Replacements in a nanobody designed against a PPOX class F420-dependent oxidoreductase

The target is a PPOX class F420-dependent oxidoreductase from a Chloroflexota bacterium.

Target sequence: MTASAIPVRLTEAMLVDLVTFRGNGTPVHTPVLSTPRGATLLVRTHHTAGKLKRIRQRPVVEVAPCDGRGRLIGPARPGTARILPASETDECLDLLHARHGLIGRLATVLRHVRGMRDVIIEVSAS

Starting nanobody, numbered sequentially: QVQLVESGGGLVQPGRSLRLSCAASGYDFTFARMAWYRQAPGKQRELVASIFLDGSTNYADSVKGRFTISRDNGKNTVYLQMNSLKPEDTAVYYCNVSYRSYWGQGTQVTVSS

In silico complex, binder last:
Amino acid sequence: MTASAIPVRLTEAMLVDLVTFRGNGTPVHTPVLSTPRGATLLVRTHHTAGKLKRIRQRPVVEVAPCDGRGRLIGPARPGTARILPASETDECLDLLHARHGLIGRLATVLRHVRGMRDVIIEVSAS
Amino acid sequence: QVQLVESGGGLVQPGRSLRLSCAASGYDFTFARMAWYRQAPGKQRELVASIFLDGSTNYADSVKGRFTISRDNGKNTVYLQMNSLKPEDTAVYYCNVSYRSYWGQGTQVTVSS
């Protein structure tokens, strides 16, 4: 009855657990929609998200494939996060919408109606 | 799956030192963060020290100046040098890595006269 599960690779995962760190070193786990771009991983968030403040203070992060409940379904990898400039946001959103379909688009529309601006985080291998 | 094995605990008198080690196995990757936590009887588990892949560290106020965290990335091992031990440092010490759910079994540190 136990299936032999192959860990989902980061490039195959629709969701990743993005781990950022508070100033005191405490980890904060955030499941996020992701899409690969070349050798990096793109993650969408909004301009007031706490993870942006944490990344500005400490760009060291960790990412792991996860399910909708945030349970890990593959191995974690260390990474370095970079907050992309606004000029790159639309292109990156197009990639995310192509990967995640109508659900991704509806989430973006809802955020815009509430006055929220999207911000893209690029995660590179450490 | 990751296995974490702590060692180095024991019974010591106040003012003495101990060095804890925690080796991670079953995993080929260097963790972004390695940390030591402790839990005293009847208390919540608390973060003692963290060390990050870029070498930066954090310490709880109660241990600053007395404890030093370090890591050997080639061995996926984290250390905690504990100097000037006090009875309030008595606890089970656990190592933890950055993503959730991987904890060691812990190592007991008892500081008593």

All structures described here, and all gains, losses and unchanged outcomes, are estimates from computation rather than measurements.

The first mutant combines L53Y and S56T in CDR2, where L53 rests on target P78 and S56 grazes target R58. Predicted affinity is much lower, and the starting design is kept. No reliable pose emerges. A bulky, polar tyrosine may suit the nonpolar proline poorly, but this mutant cannot separate the two replacements.

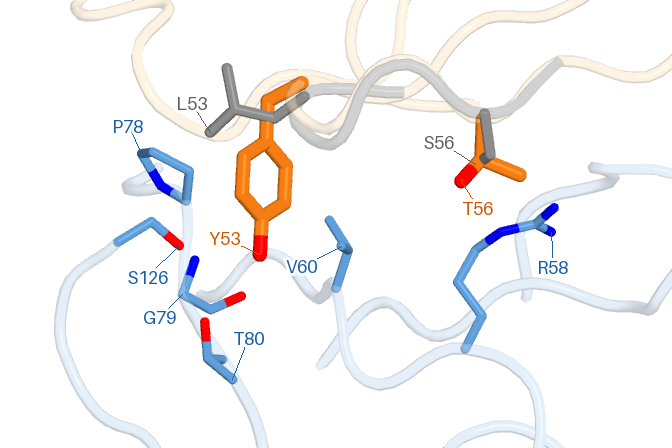
L53Y and S56T laid onto the earlier pose near target R58, V60 and P78, with old side chains gray, new ones orange and target residues blue. Here and below, any dashes link polar atoms that lie close in one sampled model; the text follows the consensus of the predictions, so the two can differ.

F52I changes a CDR2 ring that lies against target F21, G25 and R58. Predicted affinity is essentially unchanged, so F52 stays. Isoleucine reaches the same residues. Binder N58 loses its hydrogen bonds while binder D28 and D54 gain salt bridges to target R77 and R58, respectively, and these changes may offset each other.

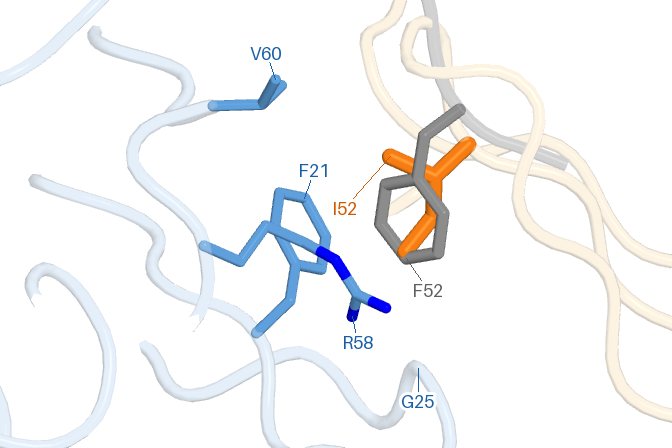
F52I beside target F21, G25, R58 and V60.

In CDR3, Y99 contacts target H29 and L72 and hydrogen-bonds through its backbone to target E62. The replacement Y99D is predicted to strengthen binding, and this mutant becomes the best design so far. The aspartate only brushes E62, so its contacts do not explain the gain. Removing the ring may leave neighboring residues more room to settle.

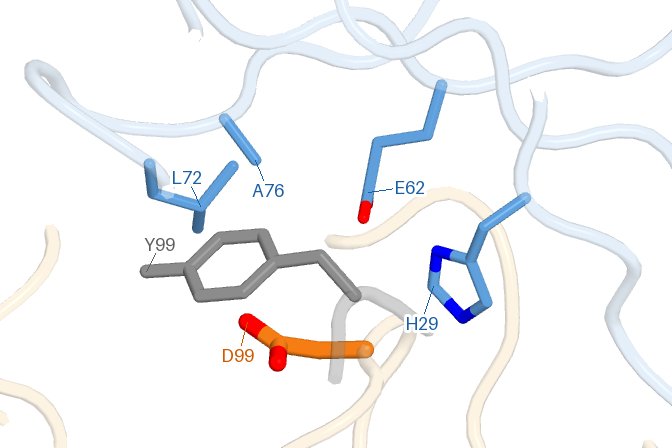
Y99D with target H29, E62, L72 and A76.

A32W, made on this new background, enlarges a CDR1 residue that touches target E62 and P78. It has little predicted effect on binding and is not retained. Tryptophan adds contact with target A76 and R77, but binder R33 loses its hold on target G25 and P27. The added surface seems to come at the expense of a neighbor.

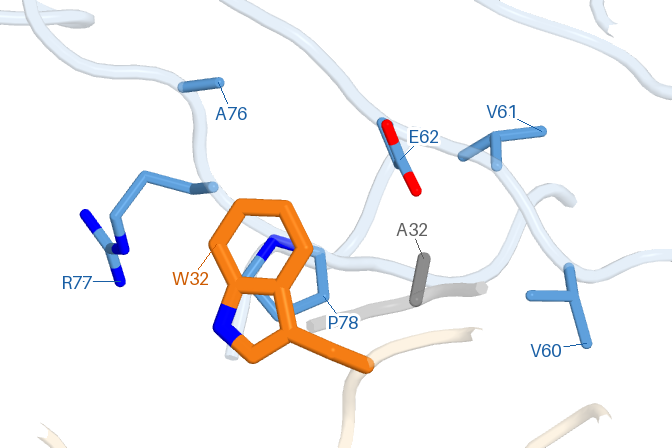
A32W among target E62, A76, R77 and P78.

L53D puts an acid in place of the leucine resting on target P78. It is predicted to destabilize the complex severely and is dropped. The mutant has no dependable pose, plausibly because a carboxylate loses hydrophobic contact and gains no partner in return for shedding its water.

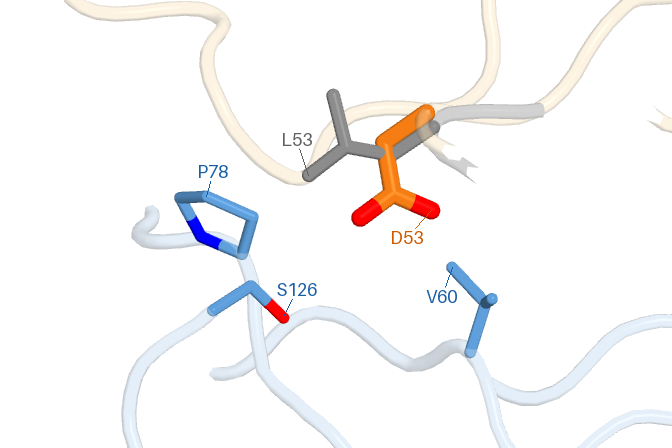
L53D laid onto the earlier pose near target V60, P78 and S126.

T30P alters a CDR1 residue that only skims target P78. Predicted affinity hardly moves, and threonine is kept. Proline is just as peripheral, although binder Y27 gains contact with target A76, including a hydrogen bond to its backbone. The loop apparently tolerates the added rigidity.

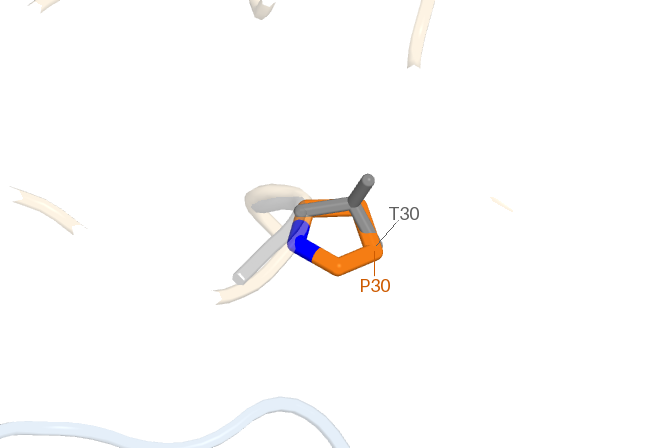
T30P, with no target residue close enough to be drawn.

The next mutant pairs F52I with L53Y, changing the side chains that cover target F21, G25 and R58 and target P78, respectively. Together they are predicted to impair binding greatly, and neither is adopted. No convincing pose is found. Since F52I alone was neutral in the starting design, suspicion falls on the tyrosine, though it has not been tested alone.

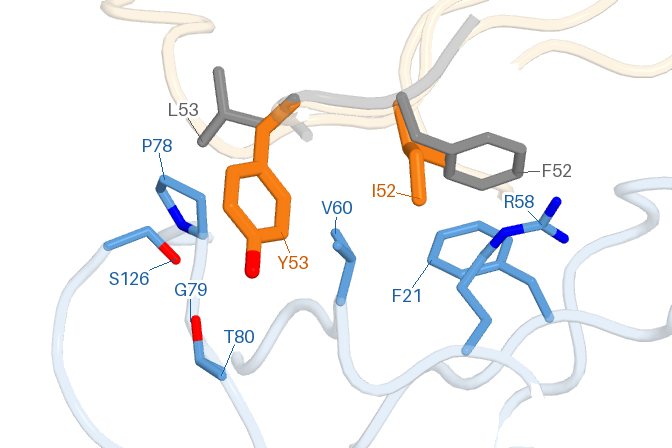
F52I and L53Y laid onto the earlier pose near target F21, R58, V60 and P78.

In the best design so far, R100 of CDR3 forms a salt bridge with target D17 and lies along target H29 and L72. With R100Q, predicted affinity is lower, so arginine remains. Glutamine contacts target P27 instead, and the loss of the charge pair and of arginine's reach probably accounts for the decline.

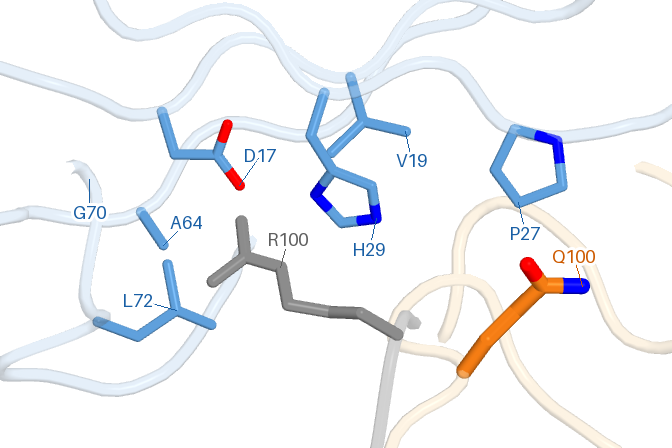
R100Q with target D17, P27, H29 and L72.

Y27F removes the hydroxyl from a CDR1 tyrosine that makes only glancing contact with target P75. This is predicted to weaken binding sharply, and the mutant is discarded. The nanobody adopts a different pose, in which F27 has no stable contact. So slight an original contact hardly explains the loss, although the hydrogen bond from Y27 to the target A76 backbone in some earlier models suggests that the hydroxyl helps position the loop.

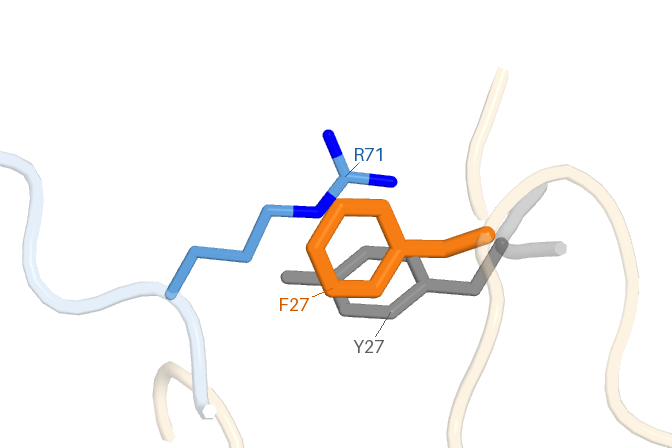
Y27F near target R71, with the old binder laid onto the new pose.

S98 in CDR3 hydrogen-bonds to target E62. Replacing it with lysine, S98K, is predicted to destabilize the complex markedly, and serine is retained. No pose can be assigned with confidence. Lysine could in principle pair with glutamate, but it is probably too long for a site that serine already spans.

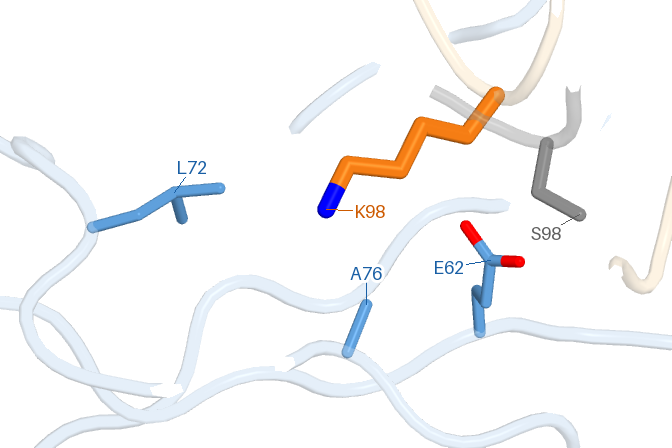
S98K near target E62, L72 and A76.

D54P and N58S both fall in CDR2. Binder D54 touches target V60, while binder N58 contacts target N24 and hydrogen-bonds to target R58 and the G23 backbone. Predicted affinity is far lower, and both are rejected. The pose becomes uncertain. Proline may distort the turn, or serine may be too short for asparagine's bonds, and either could be responsible.

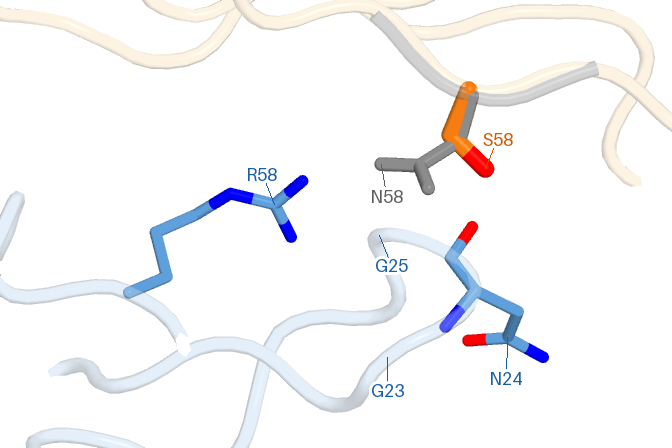
N58S laid onto the earlier pose near target G23, N24, G25 and R58.

F29E and R33W are introduced together in CDR1. F29 lies against target A76 and R77, and R33 covers target F21 and P27 while hydrogen-bonding to the G25 backbone. The pair is predicted to improve binding and is carried forward in the best design so far. The pose shifts, with E29 on target P75 and A76 and binder Y27 gaining target P7, I73 and G74, while some CDR2 contacts lapse. W33 keeps the arginine's partners, probably because indole offers both a broad nonpolar face and a hydrogen-bond donor. Neither replacement can be credited alone.

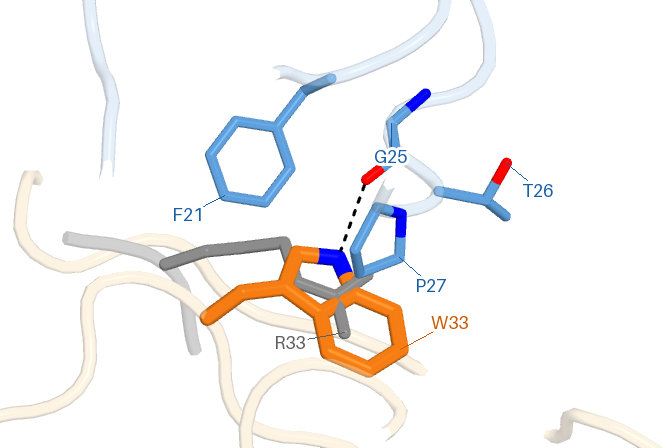
R33W against target F21, G25, T26 and P27.

E29S then shortens the glutamate that sits on target P75 and A76. Predicted affinity is higher, making this mutant the best design so far. Serine stays against A76 and adds a hydrogen bond to its backbone. A short polar side chain seems better matched to this exposed main chain than a long charged one.

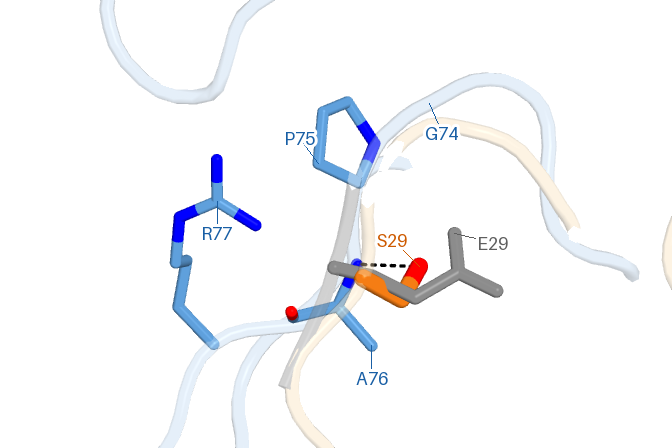
E29S beside target G74, P75, A76 and R77.

F52I is now made in the presence of S29 and W33, with F52 still lying on target F21, G25 and R58. Here it is predicted to weaken binding substantially and is not kept. Isoleucine holds those contacts and adds target V60, but binder Y27 loses target P7, L72 and I73. The contrast with the starting design suggests that the ring matters for supporting the shifted pose.

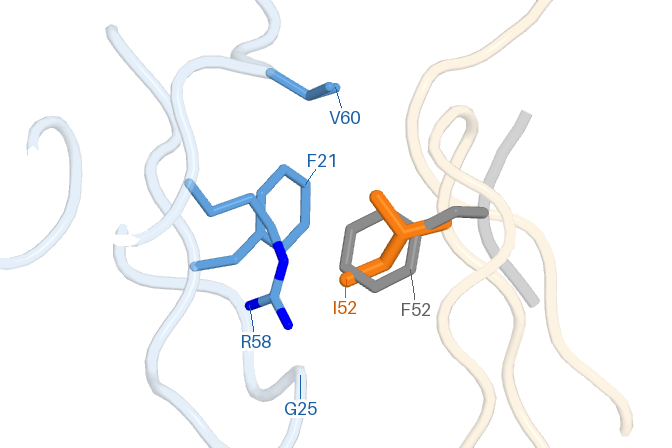
F52I with target F21, G25, R58 and V60.

L53F sets an aromatic ring where leucine meets target P78. The predicted stability of the complex is about the same, and leucine stays. Phenylalanine preserves the contact, and binder A32 regains P78. Bulk is thus tolerated in this background, which hints that polarity was the difficulty with aspartate and perhaps tyrosine.

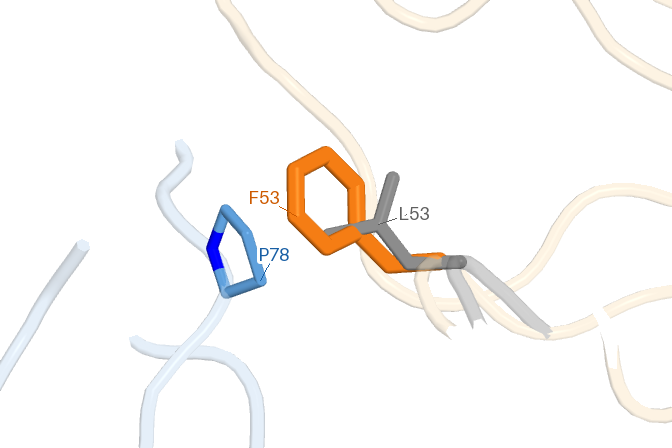
L53F against target P78.

R100N replaces an arginine that now forms salt bridges with target D17 and E62 and contacts target H29 and L72. It is predicted to impair binding severely, so R100 is kept. Asparagine scarcely reaches H29, while binder D99 loses target P27 and binder Y102 loses L72. As with glutamine, a shorter, neutral side chain appears unable to anchor CDR3 as well.

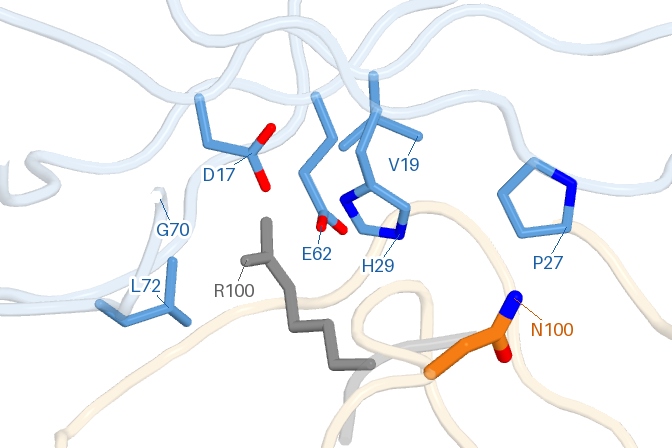
R100N with target D17, H29, E62 and L72.

Another mutant combines the reversion W33R with F52I. Both old rings touch target F21 and G25, with W33 also reaching target P27 and F52 target R58. Predicted affinity is lower, and the rings remain. The pose shifts: R33 keeps tryptophan's partners, I52 trades R58 for target V60, and binder Y27 again loses target P7, L72 and I73. The decline is milder than with F52I alone, suggesting that the preference at position 52 depends on the residue at 33.

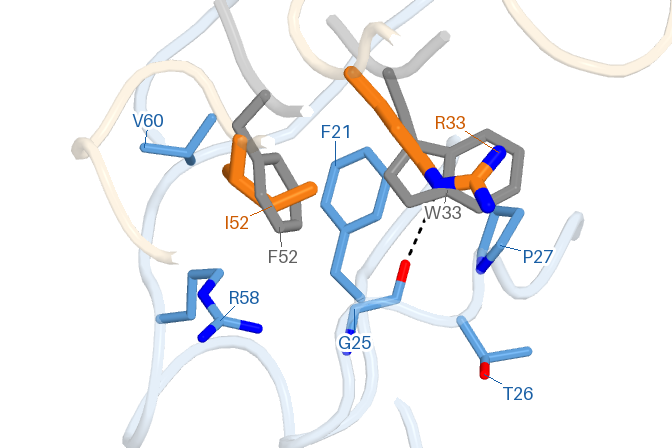
W33R and F52I around target F21, G25, P27, R58 and V60.

S29F and F52W enlarge the serine bonded to the target A76 backbone and the ring on target F21, G25 and R58. The combination is predicted to destabilize the complex strongly and is set aside. F29 spreads over target L72, P75 and A76 without the hydrogen bond, W52 adds target V60, and binder Y27 loses L72. The lost bond or crowding by either ring could explain the result.

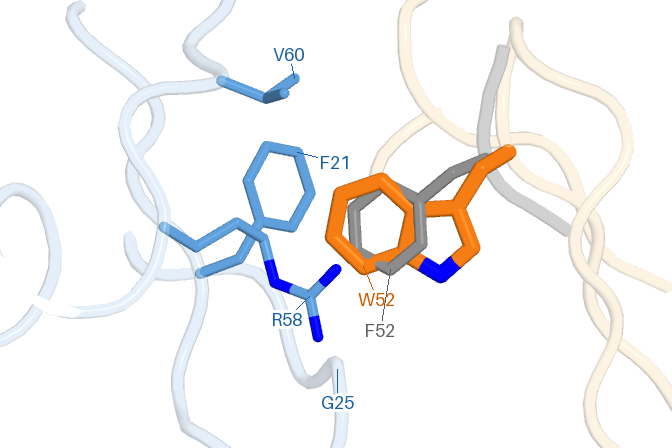
F52W beside target F21, G25, R58 and V60.

The best design overall is therefore the mutant obtained with E29S. It differs from the start by F29S, R33W and Y99D, and has a confidently modelled interface and much higher predicted affinity.

Final sequence: QVQLVESGGGLVQPGRSLRLSCAASGYDSTFAWMAWYRQAPGKQRELVASIFLDGSTNYADSVKGRFTISRDNGKNTVYLQMNSLKPEDTAVYYCNVSDRSYWGQGTQVTVSS

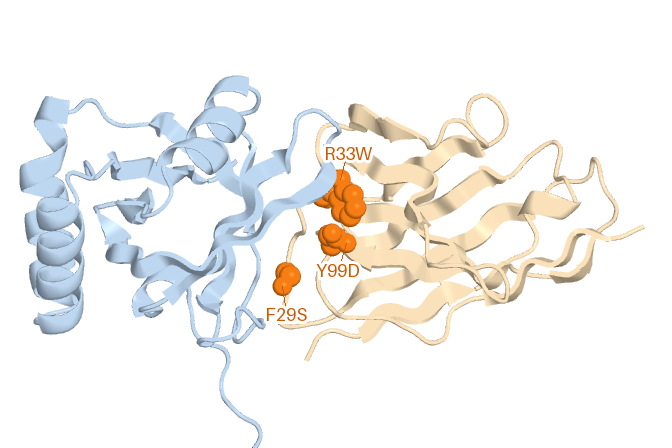
The final complex, with the target pale blue, the binder pale orange and side chains that differ from the start shown as orange spheres.

For this target, the predictions favor a long, positive side chain at binder position 100, reaching target D17 and E62, next to a small hydrogen-bonding serine at 98 and aspartate rather than tyrosine at 99. They favor tryptophan at 33 together with phenylalanine at 52 over target F21 and G25, and leucine or phenylalanine at 53 on target P78. Along the target loop from L72 to A76, they favor tyrosine at 27 and a serine at 29 that bonds to the backbone. Positions 30 and 32 each tolerate the replacement tried, without predicted benefit. The changes to avoid are a neutral amide at 100, lysine at 98, an acid or probably tyrosine at 53, loss of the hydroxyl at 27, isoleucine at 52 when W33 is present, and the pairs D54P with N58S and S29F with F52W.